Fitting an antibody to an arginine-rich site on uroporphyrin-III C-methyltransferase

Arginine poses a double problem for a binder: its tip is positively charged and seeks hydrogen bonds, while its stem is hydrocarbon. This site on bacterial uroporphyrin-III C-methyltransferase mixes several arginines with aromatic and aliphatic side chains, across loops and helices. The binder is an antibody Fv. All structures and outcomes here are predictions, with no affinity measurements to back them.

Target sequence: MGTLSLKRAYVPPDPNDGIRLLIDRLWPRGVSRSEAAIDCWMKEIAPSVPLRKWFGHDPARFAEFSERYREELDENPEAVAQLCDMVRQHDVTLVYAARDPHINHARVLAEYLAEHECSPNATT

Starting antibody: VH: EVQLVQSGAEVKKPGSSVKVSCKASGYTFGVYLISWVRQAPGQGLEWMGVIIPLIGNTNYAQKFQGRVTITADESTSTAYMELSSLRSEDTAVYYCARLDDGGFEYEGYWGQGTLVTVSS VL: NFMLTQPHSVSESPGKTVTISCTRSSGSSGFQDAQWYQQRPGSAPTTVIYEGELTPSGVPDRFSGSIDSSSNSASLTISGLKTEDEADYYCQSEDGDSGYEVFGGGTKLTVL

Predicted structure:
């Protein structure tokens, strides 16, 4: 079983990142494909567009956002299973563009994977 | 509220350099990209480059490689764009902008623009 | 490493609908994302569309955007035209290979 880490897309890649998975719907602005070193772009795992627009980076909405995103993940078992298999077999870094390291969908996804016994607790 | 406030207009001679500042407020400065875009009189928008202030990583348009330097100072929440070896063709309004970061959706924000006039 | 082509100008009467096109040149995968900026004379640009179809807060719902992957294009549509909509409009997309932002040449909208 590998480690699961989170890293913002704008932080340079490190060889210890393992498999780098982009979990956003859109490519991070200002980052070339070669600089990003993304191994897999899992658009399907990202929160839906309506949910992201409703959330709007409002910290007061994060608890409800987390709950609704988990519901979306429950309804997306194929993408979750694929990600779970990767994390069980490899060191994985979830790559995301959002600015707040504590209030973002990558954190929710990492918690979800741990709750479903796909990984140990996520490292920061 | 998010604001990007740029330094005032400048008049420069050919061959000199200009450094335009962009002071950010209303958000956590270091974690958002700051882009620089210019607009010559009667012309369209032209991207010059981008910086990620916390890390200092930059990416410059090919046209400006070797002449542009984009920097940031976290302690003052200020980004800078320096353009060297100025020519008359560099006369333009220079904008800083915090554009969509590709993560969570939000509106882009533009500075008010800085007119740089290059004349002898 | 691509270009974005817009019509140089468009015009239409108040109350009518106009569509401004933005076509990406060949040489890359289809058009996945587009931003649209409005610039009134003497002012900085403002965002009216992001992610191809979403509108920022404060932008009237008569502004809409779309992406047509089959024609490798994005469109900005403005319905119920008002004289205040008279401005220059720029499409923009990012080249994911280089990380460069690419702007279209701009379209001057005249409301007659």

Numbering runs sequentially along each chain. At the start, heavy-chain Phe104 nestles among target residues including Arg52, Phe55, His57 and Phe65. Heavy-chain Leu33, Ile52 and Ile55 gather around target Tyr10, and light-chain glutamates pair with target Arg25, Arg29 and Arg52. Each candidate is made from, and compared with, the best design so far, called the baseline.

With light-chain Glu94→Gln, in CDR-L3, predicted binding is stronger. Either side chain lies against target Arg29 and hydrogen-bonds to the backbone of target Gly30, so the local contacts do not explain the gain. It may arise elsewhere: the backbones of heavy-chain Gly103 and light-chain Asp33 now bond to target Arg52 and Arg29, respectively, although light-chain Gln92 loses its bond to Arg29. Gln94 enters the baseline.

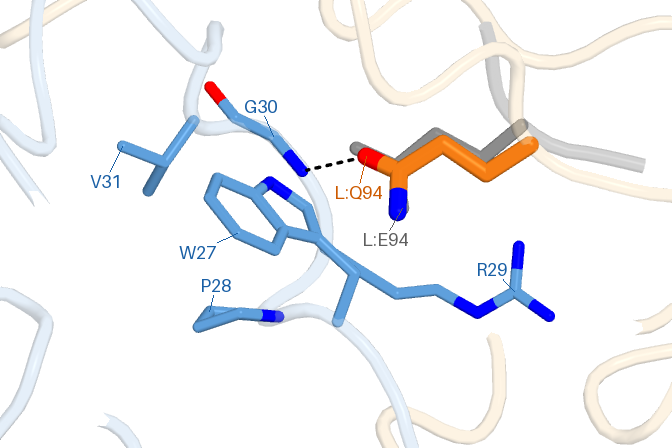
Light-chain Glu94→Gln, with the old side chain in gray, the new one in orange and target residues Trp27 through Val31 in blue. In every panel, a dashed line is a polar contact in that particular model; the description keeps to bonds found in a majority of the models.

Heavy-chain Glu107→Ser, in CDR-H3, ranks about the same. Neither residue keeps a steady hold on the target in this setting, which probably makes the charge dispensable. Glu107 stays.

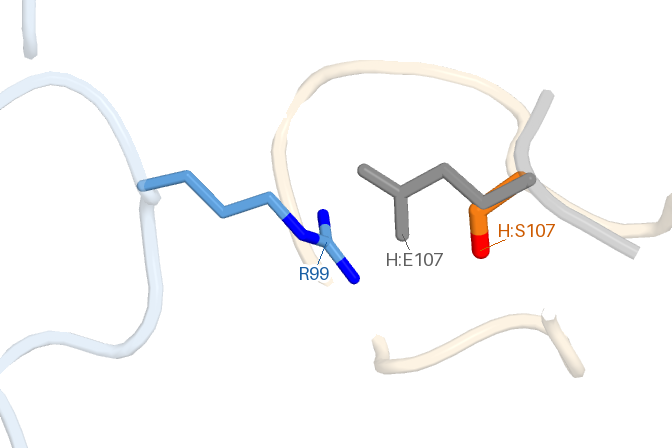
Heavy-chain Glu107→Ser, shown with target Arg99.

Light-chain Gln35→Lys, in CDR-L1, leaves predicted affinity essentially unchanged. The glutamine only grazes target Arg29, whereas lysine brings a positive charge near it, and light-chain Gln94 loses its bond to target Gly30. Both changes look unfavorable, so the contacts do not account for the tolerance. The mutation is not kept.

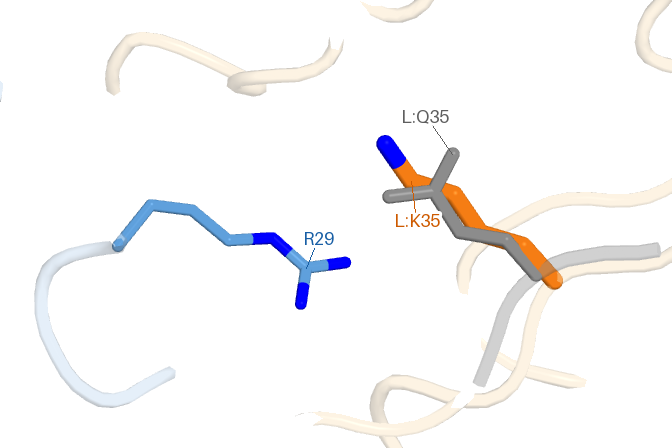
Light-chain Gln35→Lys beside target Arg29.

Heavy-chain Asp100→Gln, in CDR-H3, is predicted to impair binding. The aspartate's backbone hydrogen-bonds to target Arg29, which the glutamine hardly reaches. Since any residue has a backbone, the side chain presumably acts indirectly, by shaping the loop or supplying negative charge near a basic surface. Asp100 is retained.

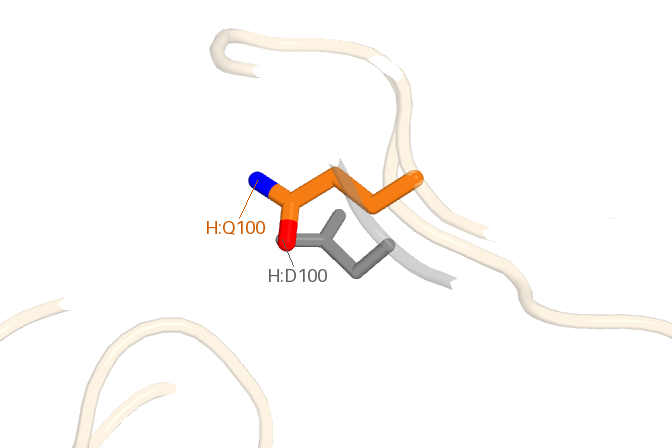
Heavy-chain Asp100→Gln, with no target residue near enough to be drawn.

Predicted binding holds steady with light-chain Asp97→Glu, in CDR-L3. Aspartate already forms a salt bridge with target Arg33. The longer glutamate preserves it and adds packing and a backbone hydrogen bond with the same arginine. Either acid appears to serve, and the baseline keeps aspartate.

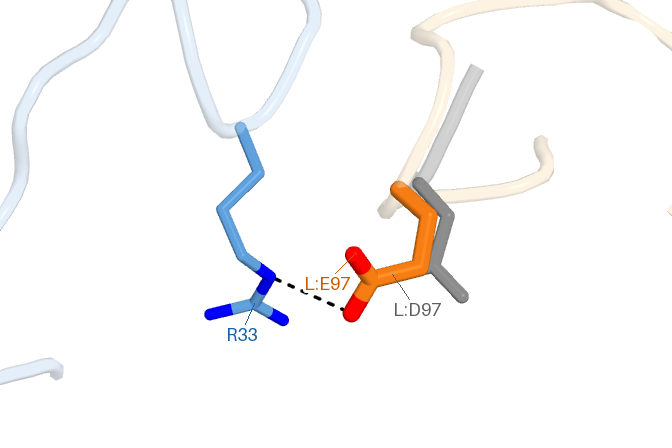
Light-chain Asp97→Glu next to target Arg33.

The double mutation heavy-chain Leu33→Glu / light-chain Gly96→Trp ranks worse. In CDR-H1, leucine touches both target Tyr10 and Arg29, while glutamate keeps only the arginine, without a salt bridge. In CDR-L3, tryptophan preserves glycine's backbone bond with target Arg33 and reaches target Trp27 and Trp41. Elsewhere, heavy-chain Val50 meets target Gly30, light-chain Gln94 loses its bond to that glycine, and heavy-chain Phe104 leaves target Phe65. Lost packing, excess bulk or both could be responsible, and neither mutation is carried forward.

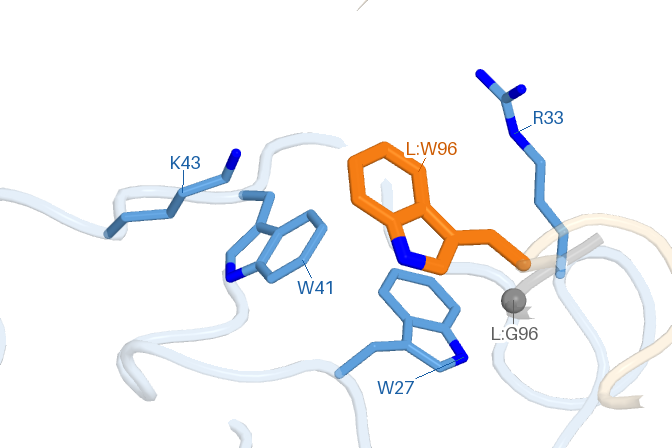
Light-chain Gly96→Trp with target Trp27, Arg33, Trp41 and Lys43.

Light-chain Gly96→Ile is predicted to stabilize the complex. The backbone bond with target Arg33 survives, and the new side chain rests against that arginine and target Trp27. Covering nonpolar surface that glycine cannot reach seems to outweigh the hydrogen bonds lost between heavy-chain Val31 and target Arg8, and between light-chain Gln94 and target Gly30. Tryptophan also reaches Trp27, but its accompanying mutation prevents a clean comparison. Ile96 joins the baseline.

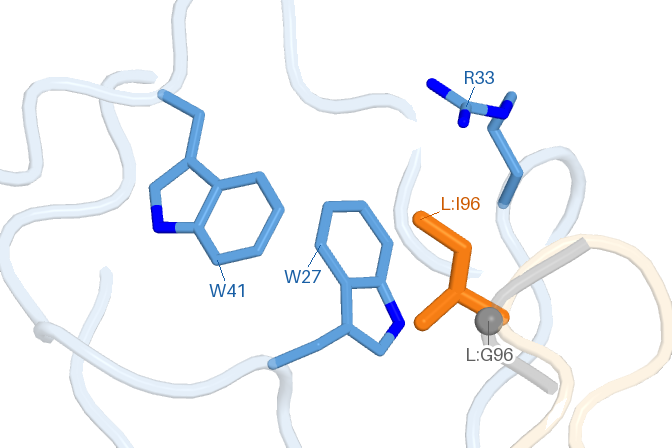
Light-chain Gly96→Ile with target Trp27, Arg33 and Trp41.

With light-chain Glu101→Arg, in CDR-L3, predicted affinity falls. Both residues lie against target Arg29, but a salt bridge gives way to neighboring positive charges, the likely cause. Heavy-chain Asp101 also loses its salt bridge with target Arg99. New hydrogen bonds elsewhere, to target Tyr10, Gly30 and Arg99, apparently cannot compensate, and the glutamate stays.

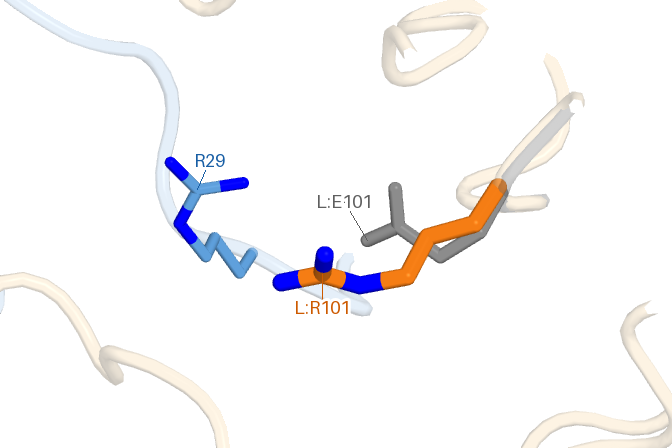
Light-chain Glu101→Arg beside target Arg29.

Predicted affinity rises with heavy-chain Gly102→Asp / light-chain Ser98→Leu. In CDR-H3, glycine offers a backbone hydrogen bond to target Arg52. Aspartate instead forms a salt bridge with target Arg99 and both touches and hydrogen-bonds to target His57. In CDR-L3, serine and leucine alike merely brush target Ser32.

The surroundings also rearrange. Heavy-chain Asp100 replaces heavy-chain Asp101 as a partner of target Arg99, and both give up contacts with target Arg29. Light-chain Gln92 regains its bond to Arg29, and light-chain Gln94 bonds to the backbone of target Trp27. The contacts point toward the aspartate, but this candidate alone cannot separate the mutations. Both enter the baseline.

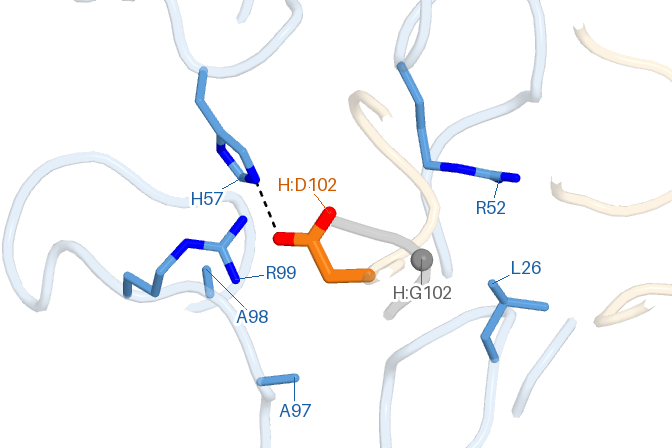
Heavy-chain Gly102→Asp among target residues including Arg52, His57 and Arg99.

Heavy-chain Leu33→Asn makes predicted binding weaker. Asparagine hydrogen-bonds to the backbone of target Arg29 but gives up leucine's packing against Tyr10 and Arg29. Farther off, a bond to target Lys53 appears, while heavy-chain Asp102 no longer presses on target His57 and light-chain Gln92 releases Arg29. Glutamate at this position also loses Tyr10, which suggests that a nonpolar side chain suits the spot. Leu33 remains.

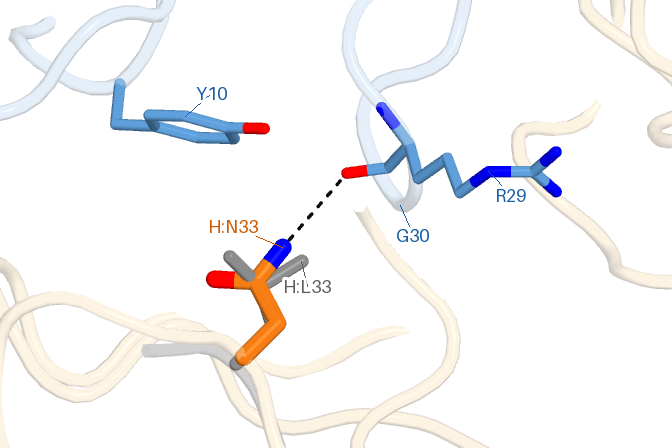
Heavy-chain Leu33→Asn with target Tyr10, Arg29 and Gly30.

The reversion light-chain Leu98→Ser ranks level with the baseline. Contact with target Ser32 stays marginal, and light-chain Gln94 loses its bond to target Trp27 at no evident cost. This isolates heavy-chain Asp102 as the likely source of the earlier paired gain. The baseline keeps Leu98.

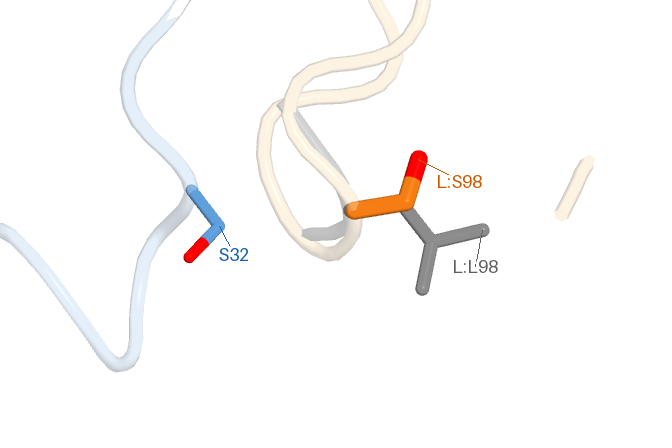
Light-chain Leu98→Ser near target Ser32.

Heavy-chain Val31→Asp / light-chain Leu98→Ser makes little difference to predicted binding. In CDR-H1, aspartate leans on target Arg99 as valine does, without forming a salt bridge, and serine again only skims target Ser32. Heavy-chain Asp100 loses its bridge to Arg99, and some contact with target His57 and Trp27 goes too. Neither mutation is adopted.

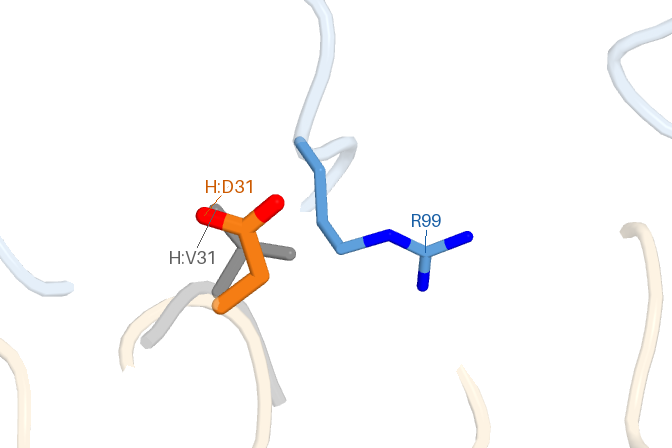
Heavy-chain Val31→Asp beside target Arg99.

On its own, heavy-chain Val31→Asp also ranks about the same. Packing against target Arg99 persists, while some contacts elsewhere with target Arg29, Gly56 and His57 drop away. Placing an acid near an arginine does not guarantee an ion pair. Val31 stays.

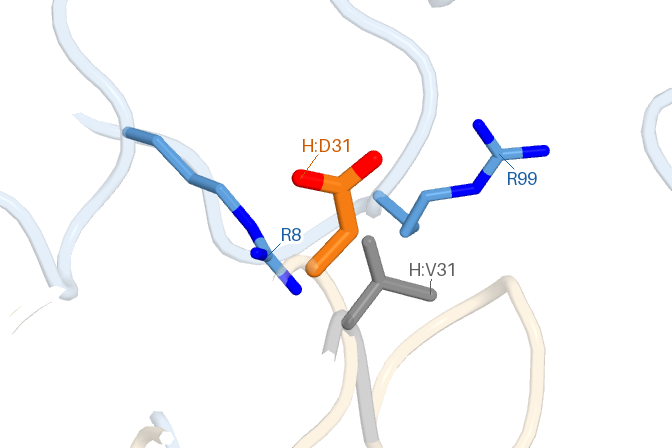
Heavy-chain Val31→Asp with target Arg8 and Arg99.

Light-chain Gln32→Gly, in CDR-L1, is predicted to be neutral. Glutamine has only glancing contact with target Arg25 and Leu26, and glycine with Leu26 alone, so there is probably little to lose. The hydrogen bond from light-chain Gln94 shifts along the target backbone from Trp27 to Pro28. The baseline stands.

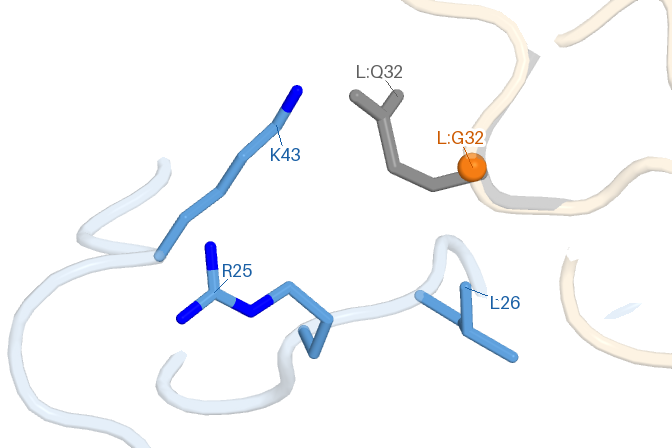
Light-chain Gln32→Gly with target Arg25, Leu26 and Lys43.

The best design overall combines heavy-chain Gly102→Asp with light-chain Glu94→Gln / Gly96→Ile / Ser98→Leu. It ranks far better than the start, and its interface is predicted with confidence.

Final antibody: VH: EVQLVQSGAEVKKPGSSVKVSCKASGYTFGVYLISWVRQAPGQGLEWMGVIIPLIGNTNYAQKFQGRVTITADESTSTAYMELSSLRSEDTAVYYCARLDDDGFEYEGYWGQGTLVTVSS VL: NFMLTQPHSVSESPGKTVTISCTRSSGSSGFQDAQWYQQRPGSAPTTVIYEGELTPSGVPDRFSGSIDSSSNSASLTISGLKTEDEADYYCQSQDIDLGYEVFGGGTKLTVL

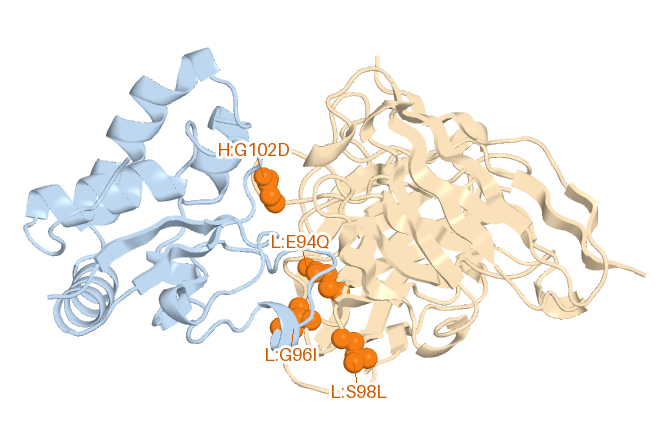
The whole final complex, with the target in pale blue, the antibody in pale orange and side chains that differ from the start as orange spheres.

For this target, the predictions favor acids placed where they can pair directly with arginines: light-chain Glu101 with target Arg29, heavy-chain Asp102 with target Arg99, and either acid at light-chain position 97 with target Arg33. They also prefer aspartate to glutamine at heavy-chain position 100. Extra negative charge is not enough in itself, since it gains nothing at heavy-chain position 31, and neutral glutamine outranks glutamate at light-chain position 94.

Alongside the charges, the predictions favor aliphatic side chains that span an aromatic ring and an arginine: heavy-chain Leu33 on target Tyr10 and Arg29, and light-chain Ile96 on target Trp27 and Arg33. Heavy-chain Phe104 in its largely aromatic pocket and light-chain Glu51 against target Arg52 also carry the modelled interface, though no candidate tests them. The changes to avoid are a polar replacement for heavy-chain Leu33 and a positive charge in place of light-chain Glu101.